Student: The target is the IIB component of a bacterial mannose/fructose/sorbose family PTS system: MITLVRVDNRLIHGQVVEAWLPFLKVSRVVVADDEAASSPLIRAAMALAVQSAIEVQILPLSQVDFAALSKDGVRTLVLLRDVASVPFAHAHGLAMDELNLGNVHFGTGRRQVSPSVFLAEAELTTLQQLADQGVRVAARAVPAEKPVDLPDLRERWAKAG

The starting minibinder is: MMTKKEKRIRAGALFFLSLYYGSDEEDRREDYEEYNEVAGEKTASEVLDDFYEDAKEYLRKNQ

Predicted complex (target, then binder):
Amino acid sequence: MITLVRVDNRLIHGQVVEAWLPFLKVSRVVVADDEAASSPLIRAAMALAVQSAIEVQILPLSQVDFAALSKDGVRTLVLLRDVASVPFAHAHGLAMDELNLGNVHFGTGRRQVSPSVFLAEAELTTLQQLADQGVRVAARAVPAEKPVDLPDLRERWAKAG
Amino acid sequence: MMTKKEKRIRAGALFFLSLYYGSDEEDRREDYEEYNEVAGEKTASEVLDDFYEDAKEYLRKNQ
Repeated sequence: MITLVRVDNRLIHGQVVEAWLPFLKVSRVVVADDEAASSPLIRAAMALAVQSAIEVQILPLSQVDFAALSKDGVRTLVLLRDVASVPFAHAHGLAMDELNLGNVHFGTGRRQVSPSVFLAEAELTTLQQLADQGVRVAARAVPAEKPVDLPDLRERWAKAG
Repeated sequence: MMTKKEKRIRAGALFFLSLYYGSDEEDRREDYEEYNEVAGEKTASEVLDDFYEDAKEYLRKNQ
């Protein structure tokens, strides 16, 4: 069971480990990211950051069996680094009723749409395409934060410009 | 319930990741302070040394 799909440029960090993992009551965290998966030291750090009762998988995006993860009944948080990775995971069977935008850093062409989320126009287009396929997109950095849905994110983006 | 050793190892790993992914200075300081709350007075360099030893042990056990 996929409890959350989260976009987070930091992948595993304090907000994830201390707030999201307990809140979601997950038994598994999957980091689908080519760069993180290519580094034994980063993989070790991510595994050590999560308590031993939780299974941690850190794999290249193309090597994750998203359909199997969605069906095996294990409560799972899936972490993706960028908005751009989401369509691939979705098309390859990741169960995604909702998409959480947790942390998307400032960058060229991005405008701030929430305290922790900056988006470029191309990213908004991608998110709208996912929403048109039935995905509920919202920004929410931690469980206590009120979600900001995609229509509000688009409005904020337009006004920031 | 995490033991003190497990909390120390987690905090050191989070501190290392905060330096690697270039998070802001406040996030790095929070992870460093969490480490010291559990493990006692250590410098940032000593925290990283502890992390590198923990990472080497993890990799040795999981080859």

Tutor: All structures and binding changes here are computed by a model, not measured.

Student: The first variant pairs I9T with A13F. In the binder's first helix, I9 rests on target L48, and A13 on target A45, L48 and A49. True or false: it is predicted to outperform the starting design, our parent.

Tutor: False, it is predicted to underperform by far. The model finds no reliable placement for it, so there are no new contacts to read. Phenylalanine may be too bulky for alanine's space, and threonine offers L48 less hydrophobic surface, but the effects cannot be separated.

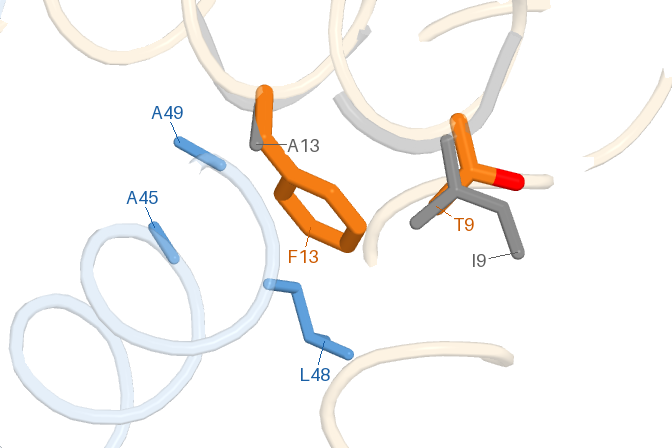
I9T and A13F beside target A45, L48 and A49, with old side chains gray, new ones orange and target residues blue. Here and below, any dashes link polar atoms that lie close in one sampled model; only those that persist from model to model count as bonds in the text.

Student: Next come F16E and Y58M. Binder F16 lies against target L41, I42 and A45, and Y58, in the third helix, against target A44, A47 and L48. Do these swaps make the modelled association less stable?

Tutor: Yes, it is predicted to be less stable. M58 keeps tyrosine's partners, while E16 only grazes L41 and A45. Despite contacts gained elsewhere, putting a charge on a hydrophobic patch is probably costly, though methionine may share the blame.

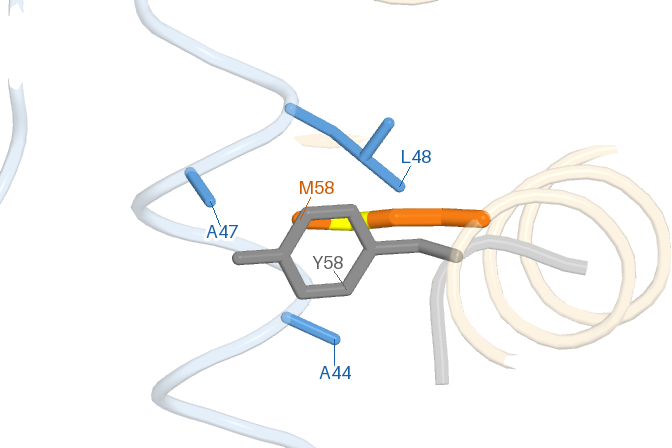
Y58M with target A44, A47 and L48.

Student: Binder S23, in the loop after the first helix, touches target R10. Would S23D be expected to outcompete the parent?

Tutor: Plausibly not; they look evenly matched. D23 touches target H105 instead, and forms no salt bridge with the arginine. It may simply trade one peripheral contact for another.

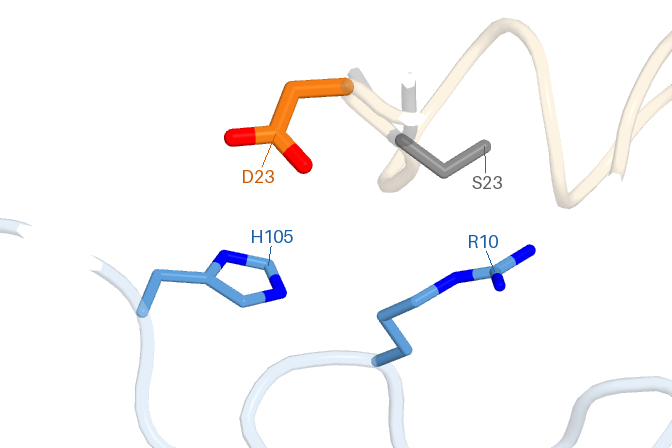
S23D with target R10 and H105.

Student: Does A13T on its own lose or gain predicted affinity? The binder's alanine sits against target A45, L48 and A49.

Tutor: It loses affinity in the model. Threonine keeps those neighbors, but packing is lost between binder R10 and target A49, and between binder D27 and target R10. Both larger residues tried here appear in weaker predictions, suggesting a tight space.

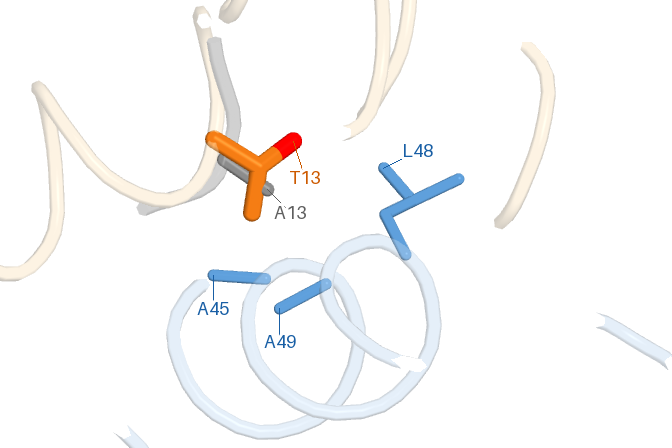
A13T with target A45, L48 and A49.

Student: Now take S23A with R28I. Binder S23 touches target R10, while R28, in the second helix, has no lasting target contact. Will the target be bound less tightly in the model?

Tutor: No, it is predicted to be bound more tightly, and this variant becomes the parent. A23 still touches target R10, I28 makes no lasting contact, and binder D27 loses its packing on that arginine. The contacts don't explain the gain, and neither swap can claim it alone.

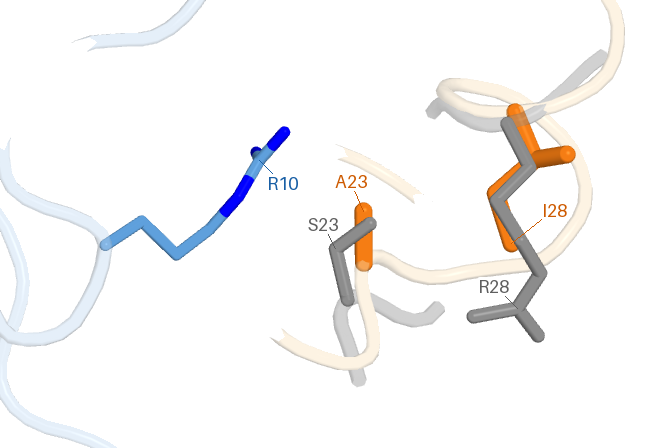
S23A and R28I, with target R10.

Student: Binder D54, in the third helix, just brushes target L48. Does D54I reduce predicted affinity?

Tutor: Yes, predicted affinity decreases. Isoleucine packs against L48, which looks favorable, so the contacts don't account for the loss. Perhaps this edge position is exposed enough to prefer a charged side chain.

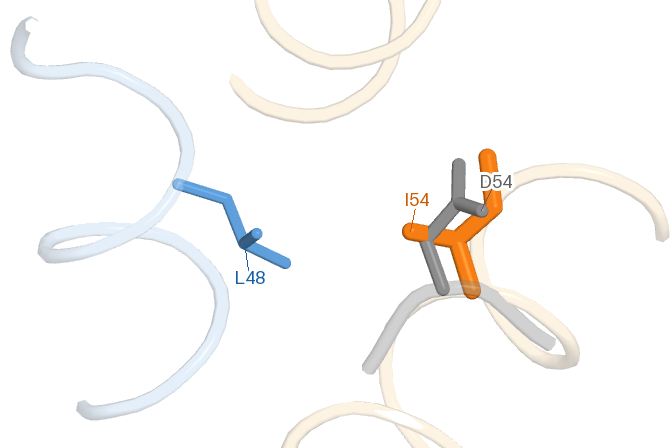
D54I with target L48.

Student: Binder L17 meets target A45 and M46, and F51 meets target L41 and A45. True or false: L17V with F51L is predicted to outperform the parent.

Tutor: False, the prediction is much weaker. V17 only skims target R10, I12, H13, A45 and M46, and L51 only skims A45 and L48. Binder Y21 picks up target R81, but shrinking both side chains probably leaves the center of the interface underfilled.

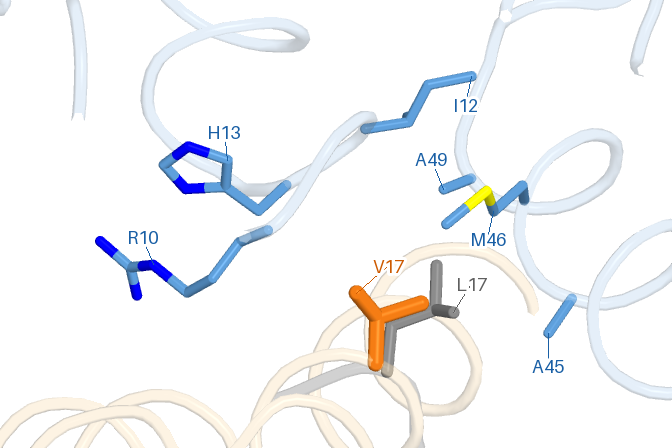
L17V with target R10, I12, H13, A45, M46 and A49.

Student: In the binder's third helix, Y52 touches target L41, and L59 touches target P40 and A44. Do Y52F and L59P make the modelled association less stable?

Tutor: Yes, predicted stability falls. F52 still reaches L41, but P59 has no steady partner. Proline is the likelier cause, since it removes leucine's packing and tends to disrupt helices, although neither swap is isolated.

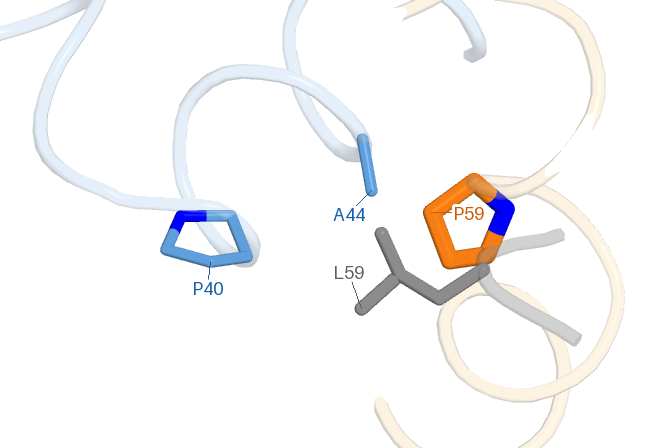
L59P with target P40 and A44.

Student: Binder Y58 covers target A44, A47 and L48. Would Y58F be expected to outcompete the parent?

Tutor: Plausibly not; the predictions are about level. Phenylalanine covers the same residues, which suggests that the ring does the work and the hydroxyl is dispensable.

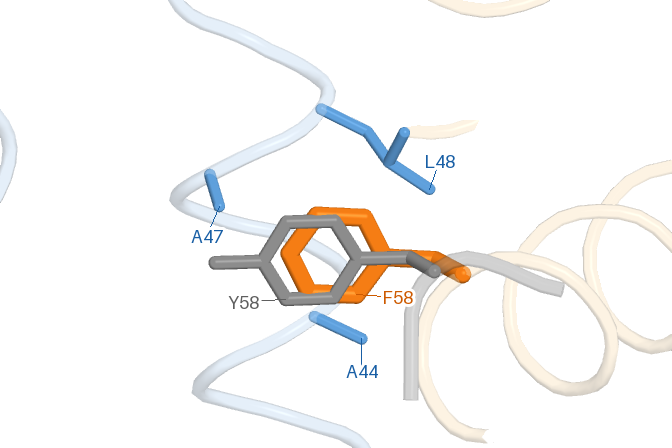
Y58F with target A44, A47 and L48.

Student: The binder's own R10 packs against target V17 and A49 and hydrogen-bonds to the A49 backbone. Binder A55 lightly touches target L41, A44 and L48. Does R10A with A55F lose or gain predicted affinity?

Tutor: It loses a great deal in the model. A10 keeps only the packing on A49. F55 presses on its target neighbors and binder M2 reaches target Q51, but binder Y52 and L59 lose their packing. The missing hydrogen bond and a ring wedging the third helix away could both contribute.

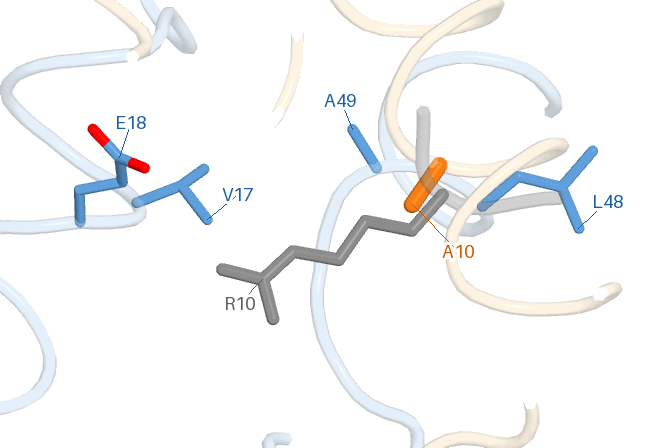
Binder R10A with target V17, E18, L48 and A49.

Student: Binder S18 grazes target R10, and F51 rests on target L41 and A45. Will the modelled target be bound less tightly after S18Q and F51Y?

Tutor: Yes, far less tightly, by prediction. Yet Q18 hydrogen-bonds to target R10, and Y51 hydrogen-bonds to the backbone of L41 and A45. Y51 still packs on A45 but no longer on L41. Burying polar groups may cost more than those bonds return, though either swap could be responsible.

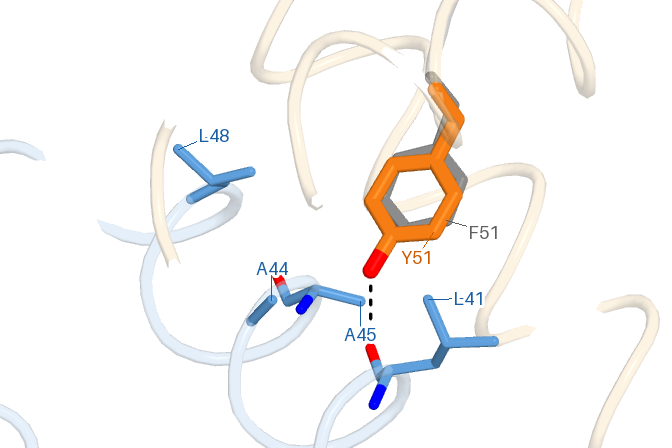
F51Y with target L41, A44, A45 and L48.

Student: The binder's own A44, in its third helix, makes no steady target contact. Does A44T reduce predicted affinity?

Tutor: No, predicted affinity seems steady. Threonine also stays clear of the target, so the interface probably doesn't register the swap.

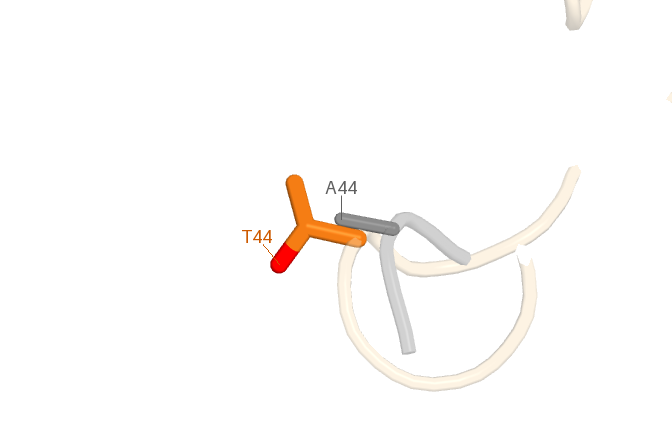
Binder A44T, with no target residue close enough to draw.

Student: Binder A55 sits lightly against target L41, A44 and L48, and the terminal Q63 has no regular partner. True or false: A55L with Q63T is predicted to outperform the parent.

Tutor: False, it is predicted to underperform. T63 stays free, and L55 packs on target L41, A44 and A45. Binder R10 gains a salt bridge to target E18, and F51 reaches L48, but binder F51 and Y52 lose L41, and A13 loses A45. As with phenylalanine, bulk at 55 seems to displace neighboring contacts, though both cases include a second swap.

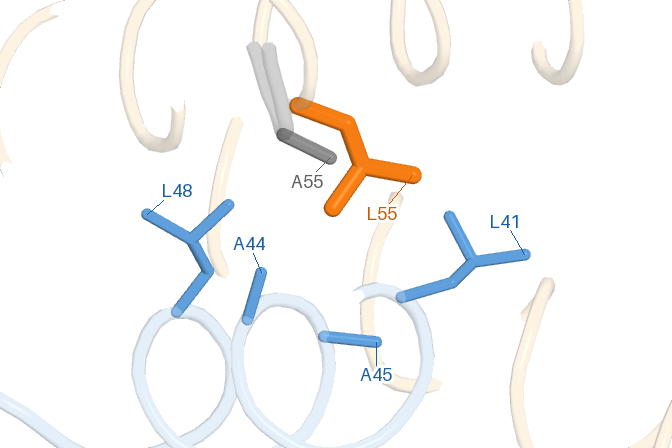
A55L with target L41, A44, A45 and L48.

Student: Binder E33, in the second helix, has no consistent contact with the target. Does E33D make the modelled association less stable?

Tutor: No, predicted stability is about the same. D33 keeps the charge and likewise finds no partner. A salt bridge appears between binder R10 and target E18, without evident benefit.

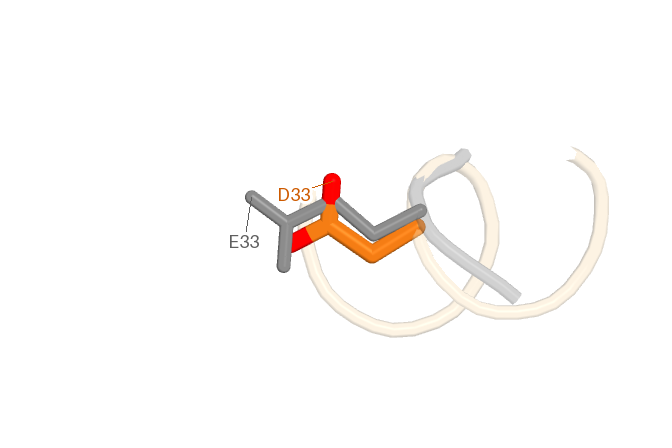
E33D, with no target residue close enough to draw.

Student: Binder L14 packs against target H13, G14 and A49, and binder E34 lies near the like-charged target E18. Would L14T with E34K be expected to outcompete the parent?

Tutor: Plausibly not; they look evenly matched. T14 retains only A49, while K34 forms a salt bridge with E18. Better charge pairing may offset lost packing, or both swaps may matter little.

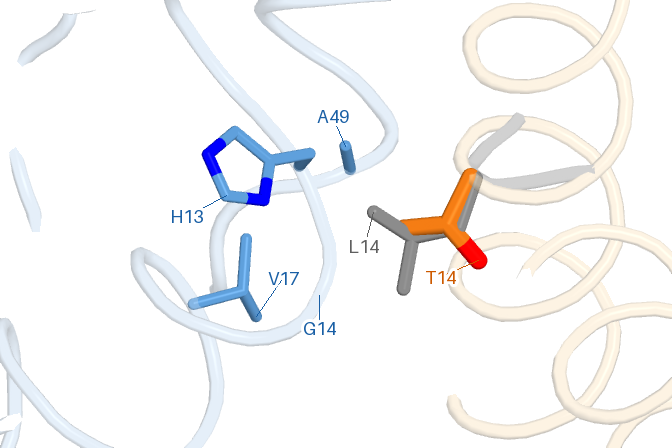
L14T with target H13, G14, V17 and A49.

Student: Does Y58I lose or gain predicted affinity? The binder's tyrosine spans target A44, A47 and L48.

Tutor: It loses affinity in the model. Isoleucine keeps A44 and L48 but misses A47, and a new contact between binder F51 and L48 doesn't compensate. Since phenylalanine is tolerated, a broad ring seems to cover this patch better than a short, branched chain.

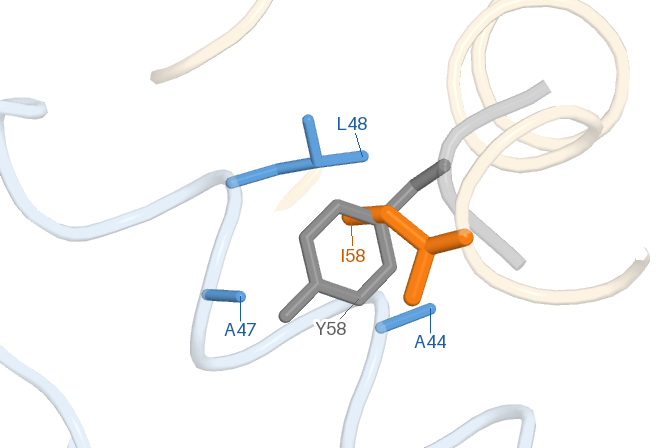
Y58I with target A44, A47 and L48.

Student: Binder D24, in the loop before the second helix, has no stable target contact. Will the modelled target be bound less tightly after D24P?

Tutor: No, more tightly, according to the prediction, so D24P joins the parent. Proline only brushes target R10, which hardly explains the gain. It may stiffen the loop in a shape that suits binding.

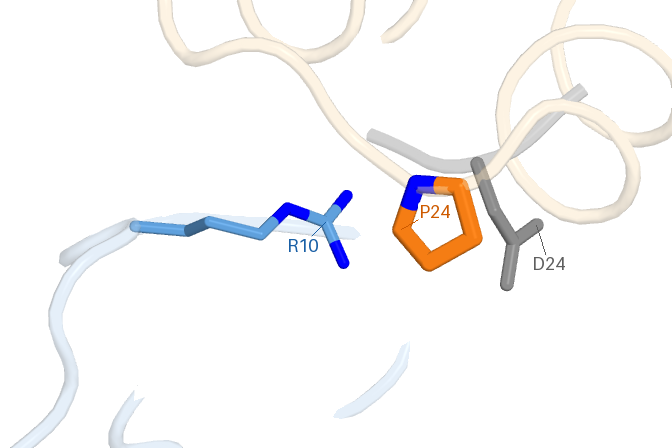
D24P with target R10.

Student: Binder L17 lies against target A45 and M46. Does L17I reduce predicted affinity?

Tutor: No, it seems steady in the model, so leucine stays. Isoleucine keeps those contacts and adds target I12. Unlike valine, it preserves leucine's size, which may matter more here than branching.

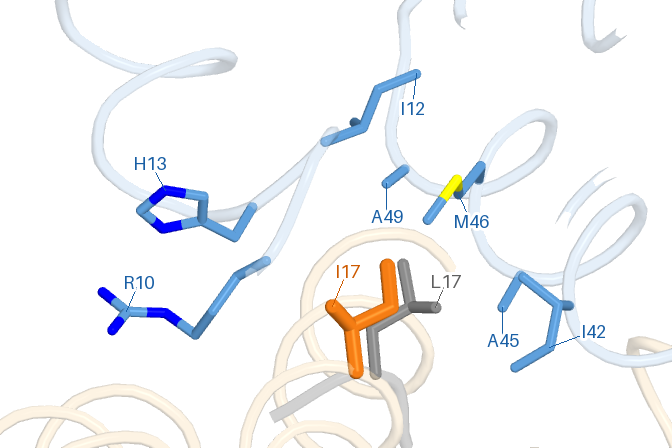
L17I with target R10, I12, H13, I42, A45, M46 and A49.

Student: Which design is best overall?

Tutor: The one carrying S23A, R28I and D24P. It is predicted to bind far better than the start, with a confidently modelled interface: MMTKKEKRIRAGALFFLSLYYGAPEEDIREDYEEYNEVAGEKTASEVLDDFYEDAKEYLRKNQ

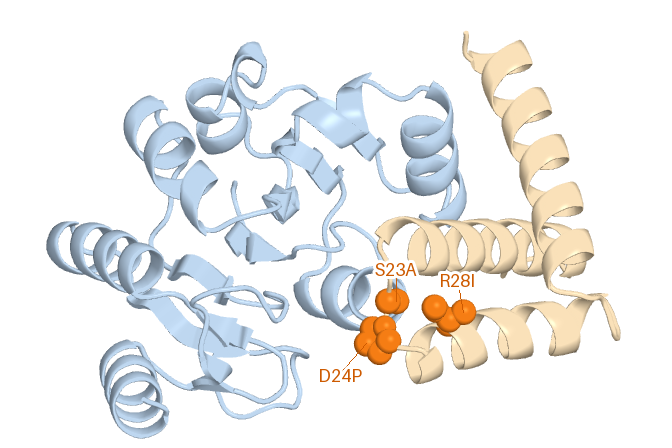
The final complex, with the target pale blue, the binder pale orange and side chains that differ from the start as orange spheres.

Student: What does this target want from a binder?

Tutor: The predictions favor hydrophobic cover for the target's helical stretch from P40 to A49. Binder I9, A13, F16, L17 and Y20 supply it from the first helix, and F51, Y52, Y58 and L59 from the third. At the edges, binder R10 meets target V17 and A49, and binder D27 forms a salt bridge with target R10.

On the binder, the model prefers alanine at 13, leucine or isoleucine at 17, and an aromatic ring at 58. Paired swaps suggest, less firmly, keeping arginine at 10, phenylalanine at 16 and 51, a small residue at 55 and leucine at 59. The predicted gains come from in and near the loop facing target R10, with proline at 24 and the combination of A23 and I28.

The predictions argue against crowding the small positions, shrinking the central hydrophobic residues, placing polar groups on the hydrophobic patch, and putting proline in the third helix. An added contact or hydrogen bond is no guarantee of a better prediction, especially when existing packing is lost.